# Tuning a nanobody against a Shewanella orphan protein

Our starting design is a 113-residue nanobody that rests against helices and adjoining loops of an orphan protein from Shewanella. Every structure and binding outcome we discuss is computed, and none is measured.

The target: MNEQQMQLTLLARLEPGCLGPDGLSHIAAFCALAQRSVQALAPGVCQWRLEPRLDKTLPELEFSIANRQLSREQADRYLELFDLEIDSLEERFHTKIAQLINQFLARQG

The starting binder: DVQLQASGGGSVQAGGSLRLSCVASQNLSNALGVGWYRQVPGSQRERVALIVNGRIIYAGSVEGRFTISRDNAKNSIYLQMNNLKPEDSAVYYCRALTYDDYWGQGTQVTVSS

This is the structural model for those sequences.
């Protein structure tokens, strides 16, 4: 292959508060674990990156290909080439994250 | 702004071949995806062949018979169609997705039995 195959990168930022009052101390480790879990969403097409949302002026979701930022509409058009939709994909992402949050909270007691 | 001009359609007997060409007004080397779609009146436009990030994807109905290619030096996308069948009759549209979504005007392919 003459060039690396490139995927749509979705950078999602998660609020520490979703993990409870001590969320700030756990959010970085949670994002690392969750990032591995969500790679199953649209494998081969999407690459997920997760980080804590420590600055609320930053968006919760950003899109890029080969380090070039895309608008939400441009990301959706790219996903359409693979019979995917951004709204549906984001919904599946949030569902998975909610499951992982619930598991975290249940273990922290 | 990018303009796409599709050509190469026509009438052919079943089992015949046609080669479609799509010439862009600008360089397509930065395109995220390029491809061919087709539409029969009264139906939705369907994907025929796509090049995206080095992958080539064909509709199952055309795999093994159609070959997509591109020539970035000529700003062109091609579709070689072999062993044509009457069900391949449609208007064929080329598409280039850069940061914006561009479509050619279409070229008619008619395959008679």

We number each chain sequentially, without an antibody numbering scheme. The binder's L32, L50, V52 and L97 cover a largely hydrophobic patch formed by the target's I65, Y78, L81 and F82. Beside it, binder R47 and R95 form salt bridges with target D83 and E80, respectively. We compare each variant with the reference, the best design so far.

## D101N

We begin in CDR3, where binder D101 only grazes target R77. The D101N variant is predicted to engage the target less strongly than the reference does. It has no reliable pose to inspect, but removing a negative charge may weaken attraction to that arginine. We keep D101.

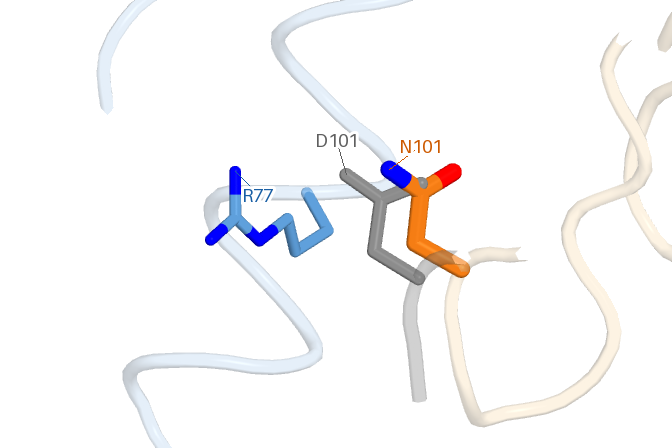
D101N beside target R77, with the old side chain gray, the new one orange and the target's residues blue. Here and below, any dashes link polar atoms that lie close in one sampled model; the discussion ignores those that don't recur across predictions.

## N53D

In CDR2, binder N53 lies against target M6 and hydrogen-bonds to Y78. The prediction for N53D is a probable wash. Aspartate keeps the M6 contact but loses the hydrogen bond, suggesting that this bond contributes little. The reference stands.

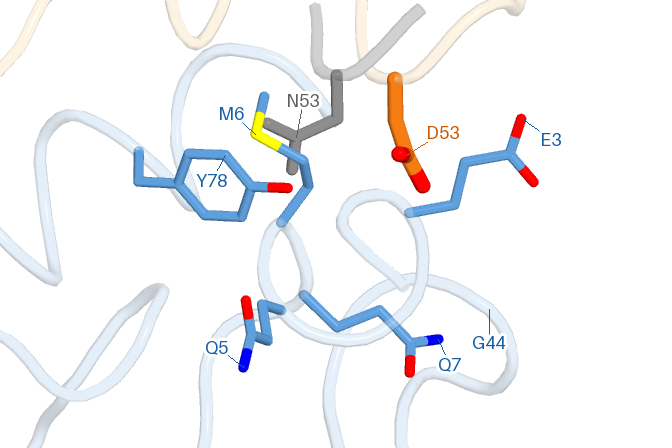
N53D with target M6, G44 and Y78.

## R55F

Binder R55, also in CDR2, hydrogen-bonds to the backbone of target G44. After R55F, the modelled interface is plausibly less stable. No dependable pose emerges, so we can only guess that a rigid aromatic ring fits poorly beside this target loop. R55 stays.

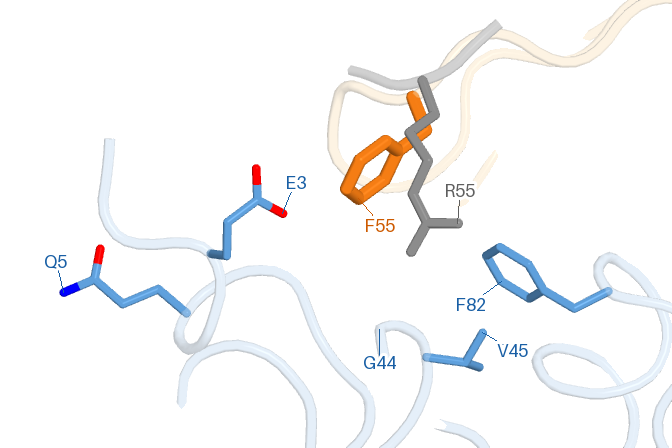
R55F with target G44, V45 and F82.

## L32F

In CDR1, binder L32 nestles against target I65 and Y78. L32F yields a tighter predicted binder and becomes the reference. The phenylalanine touches target M6 and I65, and its larger ring probably fills this hydrophobic space better. The gain comes even though binder R55 loses its hydrogen bond to target G44.

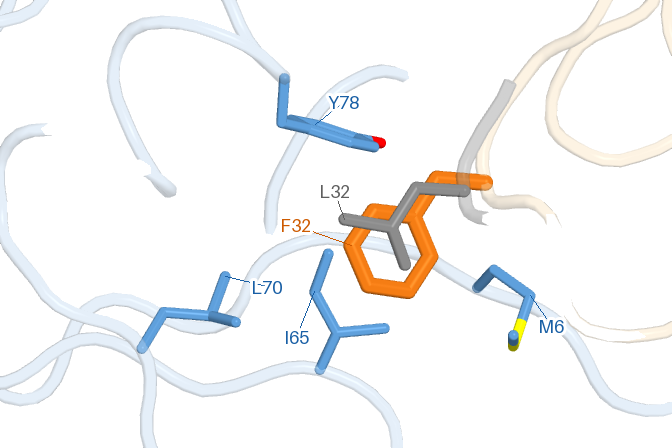
L32F with target M6, I65, L70 and Y78.

## N53K

In our new reference, binder N53 still hydrogen-bonds to target Y78. N53K yields a binder expected to grip the target about as firmly. Lysine preserves that bond, and binder R47 adds packing against target D83. With either charge tolerated, position 53 seems indifferent to electrostatics. We keep asparagine.

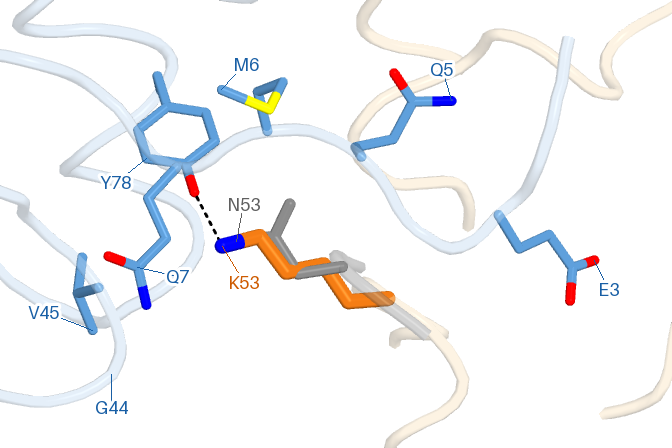
N53K with target E3, M6, G44 and Y78.

## L97I

Binder L97 in CDR3 rests on target R77 and L81. The L97I variant is predicted to engage the target far less strongly than the reference. Isoleucine holds L81 but loses R77. The atoms are the same, but branching next to the backbone probably spoils their fit against this helix. Leucine stays.

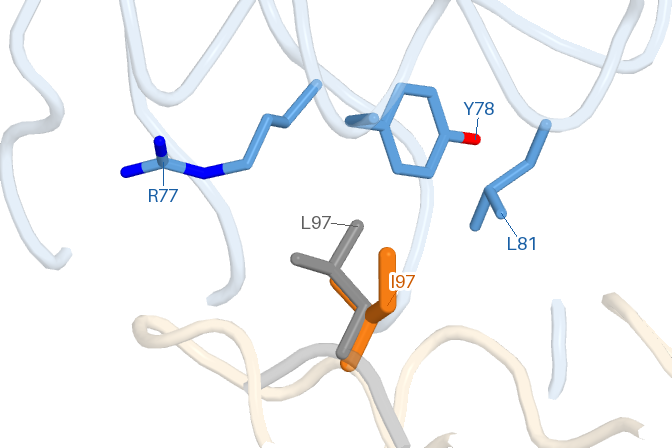
L97I with target R77, Y78 and L81.

## R55A

Binder R55 now only brushes target G44 and F82. For R55A, the computed verdict is probably no change. Alanine makes no lasting contact, while elsewhere binder D101 gains a salt bridge to target R77. Arginine looks dispensable here, so the earlier phenylalanine more likely suffered from its own shape. The reference is unchanged.

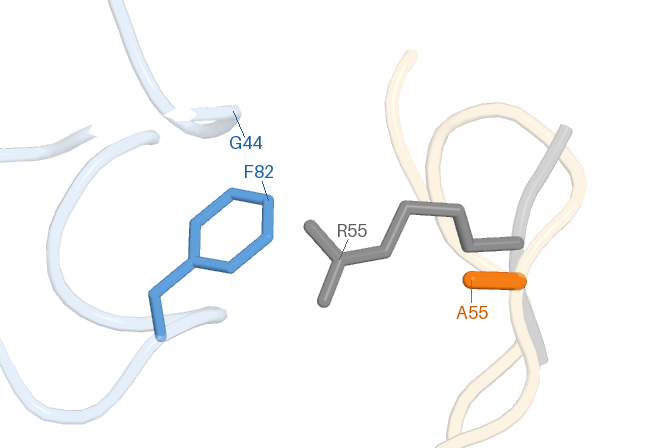
R55A with target G44 and F82.

## Y99S

In CDR3, binder Y99 leans on target R68 and L70, and its backbone hydrogen-bonds to Q74. The predicted interface after Y99S is plausibly less stable. Serine retains the backbone bond but appears too short to reach the target loop, and nothing replaces the lost packing. We keep tyrosine.

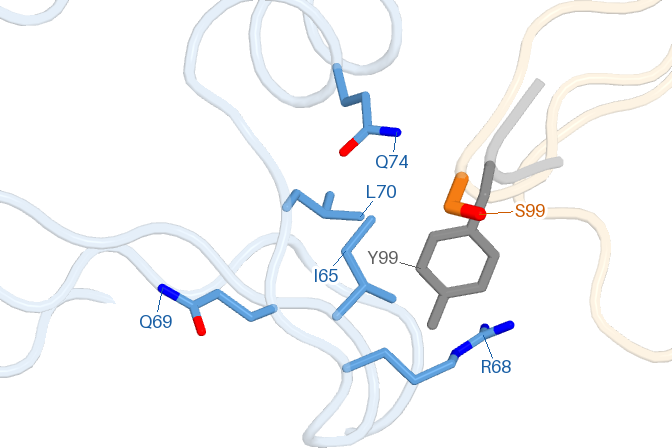
Y99S with target R68, L70 and Q74.

## V52A

Binder V52 in CDR2 sits against target F82. V52A yields a tighter binder in the prediction, and we carry it forward. Alanine still touches F82, while binder N53 gains a hydrogen bond to the target's G44 backbone and binder D101 a salt bridge to target R77. A smaller side chain may let the surfaces settle together.

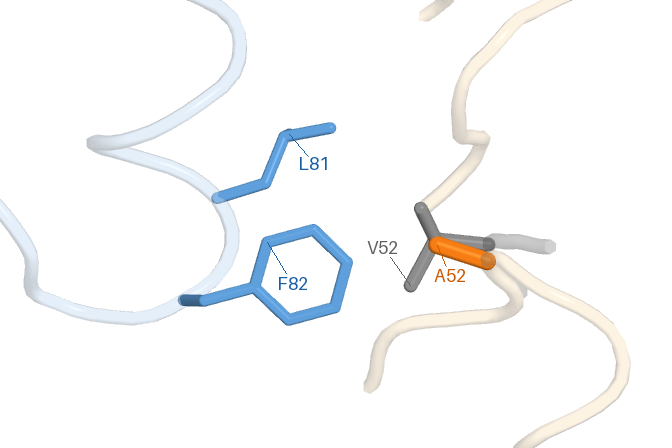
V52A with target L81 and F82.

## N53G

Binder N53 now hydrogen-bonds to target Y78 and the G44 backbone, and touches F82. N53G yields a binder predicted to grip more firmly, making it the reference.

Glycine itself only skims the target, and the new contacts appear in CDR1. The backbone of binder N30 hydrogen-bonds to target R68, and binder F32 trades target M6 and Y78 for R68 and L70. Meanwhile binder Y99 gives up its packing on R68. Removing the side chain, or freeing the backbone, may allow the nanobody to reseat.

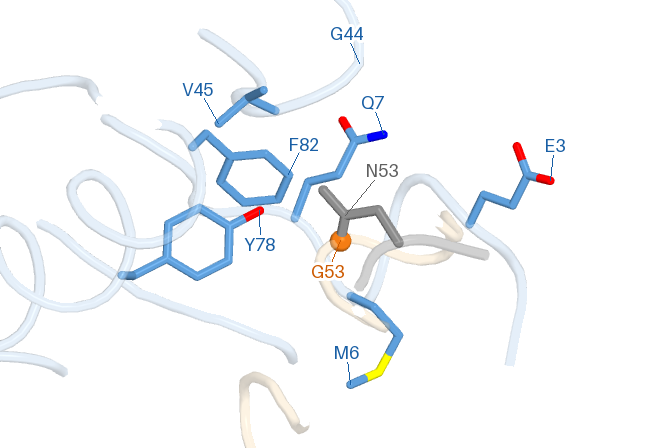
N53G with target M6, G44, Y78 and F82.

## N30D

Binder N30 holds target R68 through that backbone hydrogen bond. The N30D variant is expected to engage the target about as strongly as the reference. Aspartate keeps the bond and adds packing against R68, but forms no salt bridge. The backbone seems to do the work here, and we retain N30.

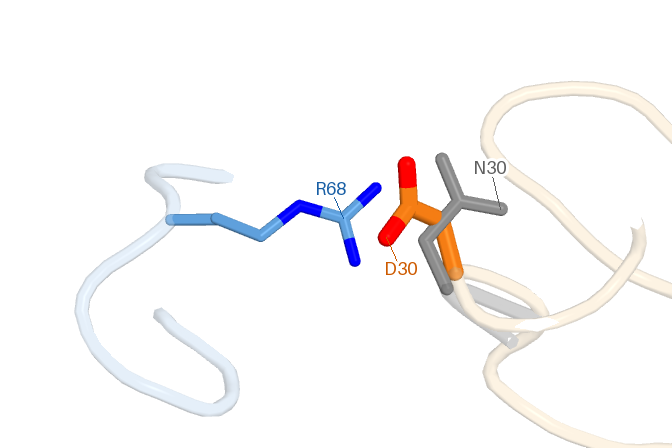
N30D with target R68.

## Y99E

Binder Y99 now touches target L70 and Q74, hydrogen-bonds to the Q69 backbone, and bonds through its own backbone to R77. Y99E computes as a probable wash. Glutamate instead forms a salt bridge to target R68 and a backbone hydrogen bond to Q74. Binder D101 gains packing and a salt bridge with target R77, while binder L50 loses target F82. Charge pairing plausibly offsets the lost packing. Tyrosine stays.

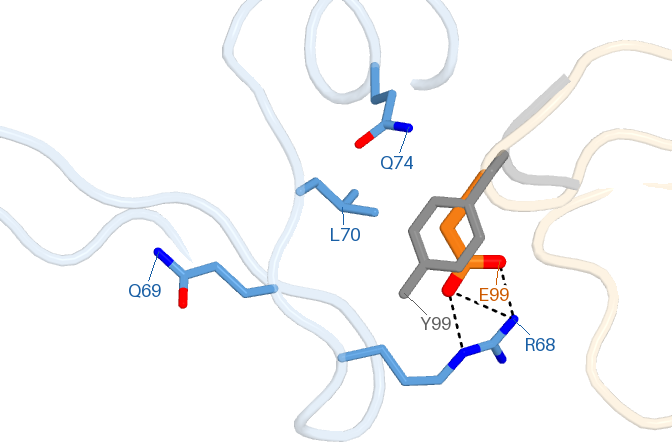
Y99E with target R68, Q69, L70 and Q74.

## R95G

Binder R95 in CDR3 pairs with target E80 and lies along L81. After R95G, the modelled interface is plausibly far less stable. The variant has no trustworthy pose. Glycine can supply neither the salt bridge nor the packing, and it may also loosen CDR3, but we cannot separate these effects. We keep R95.

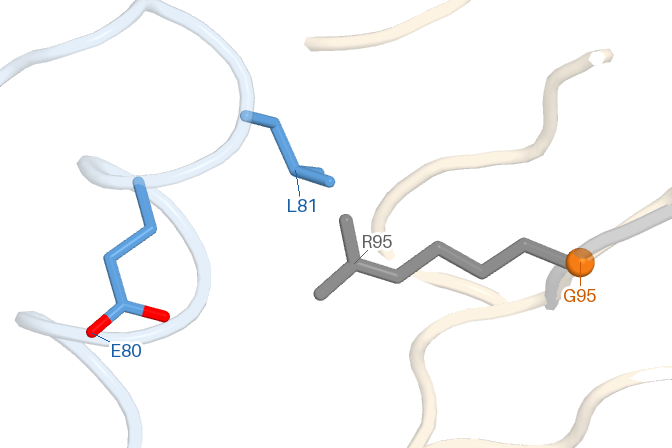
R95G with target E80 and L81.

## Y99W

We return to binder Y99, set among target Q69, L70, Q74 and R77. Y99W yields a much looser predicted binder. Tryptophan touches R68 and L70 and makes a backbone hydrogen bond to Q74, but the bonds to Q69 and R77 disappear. Its bulk may fit poorly, with no charge to compensate, though the contacts hardly explain so large a drop. The reference stands.

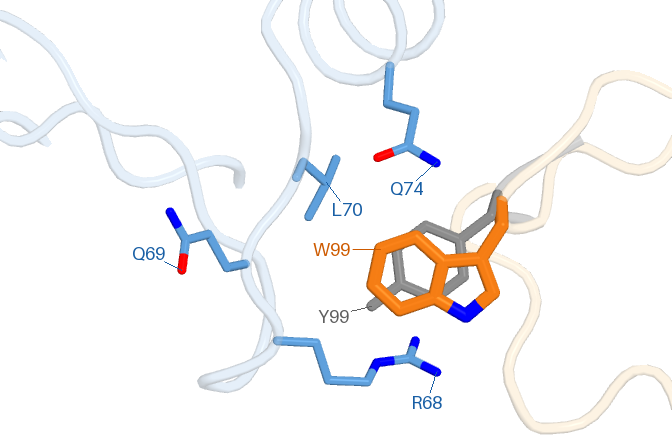
Y99W with target R68, Q69, L70 and Q74.

## Y99P

The same binder tyrosine uses both side chain and backbone to hydrogen-bond with the target. Y99P yields a binder expected to grip less firmly than the reference. Proline retains only packing against target Q74. It lacks both a hydroxyl and a backbone NH, which probably contributes to the loss. Y99 remains.

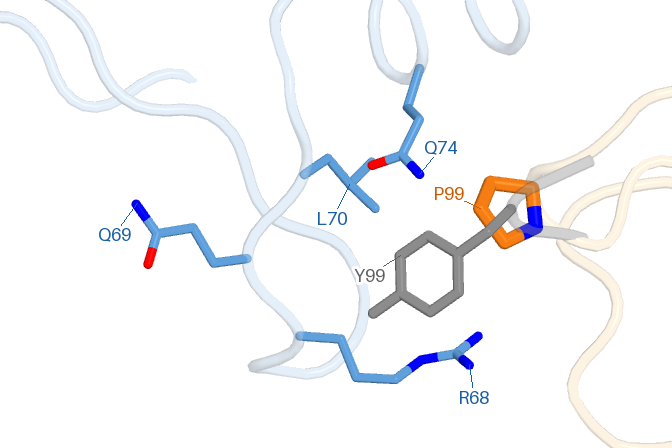
Y99P with target R68, Q69, L70 and Q74.

## F32L

Binder F32 rests against target I65, R68 and L70, and this mutation restores the original leucine. The F32L variant is predicted to engage the target far less strongly. Leucine contacts I65 and Y78. Binder Y99 regains target R68, but binder L50 and R55 lose their packing on target F82 and G44, respectively. The ring appears to support the seating of the whole interface, and we keep it.

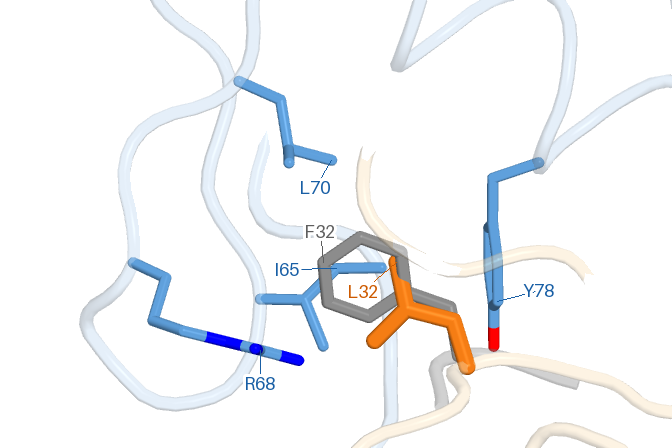
F32L with target I65, R68, L70 and Y78.

## L97M

Binder L97 now spans target R77, Y78 and L81. The prediction for L97M is a probable impairment. Methionine keeps R77 and L81 but misses Y78. As with isoleucine, hydrophobicity alone seems insufficient without leucine's shape, and L97 stays.

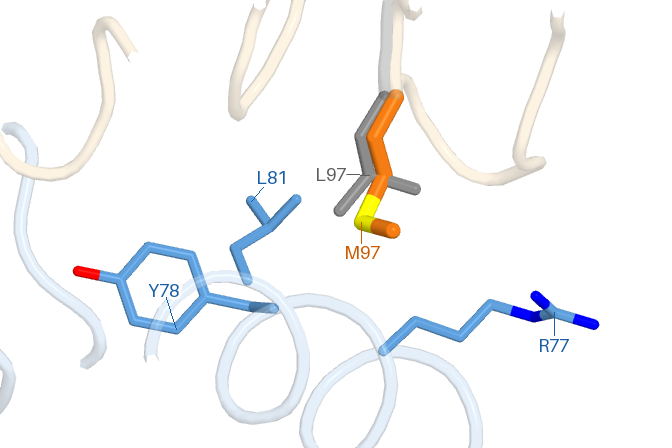
L97M with target R77, Y78 and L81.

## L32F+V52A+N53G

The best design overall carries L32F+V52A+N53G. It is predicted to bind far better than the starting design, and its interface is modelled with confidence.

Its sequence: DVQLQASGGGSVQAGGSLRLSCVASQNLSNAFGVGWYRQVPGSQRERVALIAGGRIIYAGSVEGRFTISRDNAKNSIYLQMNNLKPEDSAVYYCRALTYDDYWGQGTQVTVSS

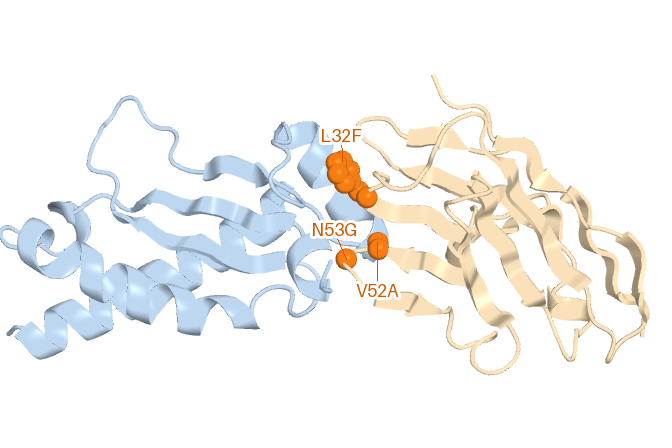
The whole final complex, target pale blue and binder pale orange, with the mutated positions of L32F+V52A+N53G as orange spheres.

So what does this target want? Along its helix from R77 to F82, the predictions favor closely fitted hydrophobic side chains: leucine at binder position 97, with L50, A52 and I57 gathered around target F82. They favor phenylalanine at binder position 32, facing target I65, R68 and L70, and arginine at 95, facing E80. Binder R47 also pairs with target D83, though no variant tests it.

In CDR2, the predictions prefer small residues, alanine at 52 and glycine at 53. Binder position 99 does best with tyrosine or glutamate, which meet the nearby target loop in different ways. Adding charge at binder position 30 or 53 brings no clear gain.

The changes to avoid in the binder, by these predictions, are above all leucine at 32, glycine at 95, isoleucine at 97 and tryptophan at 99. Phenylalanine at 55, methionine at 97, serine or proline at 99 and asparagine at 101 are also expected to weaken binding.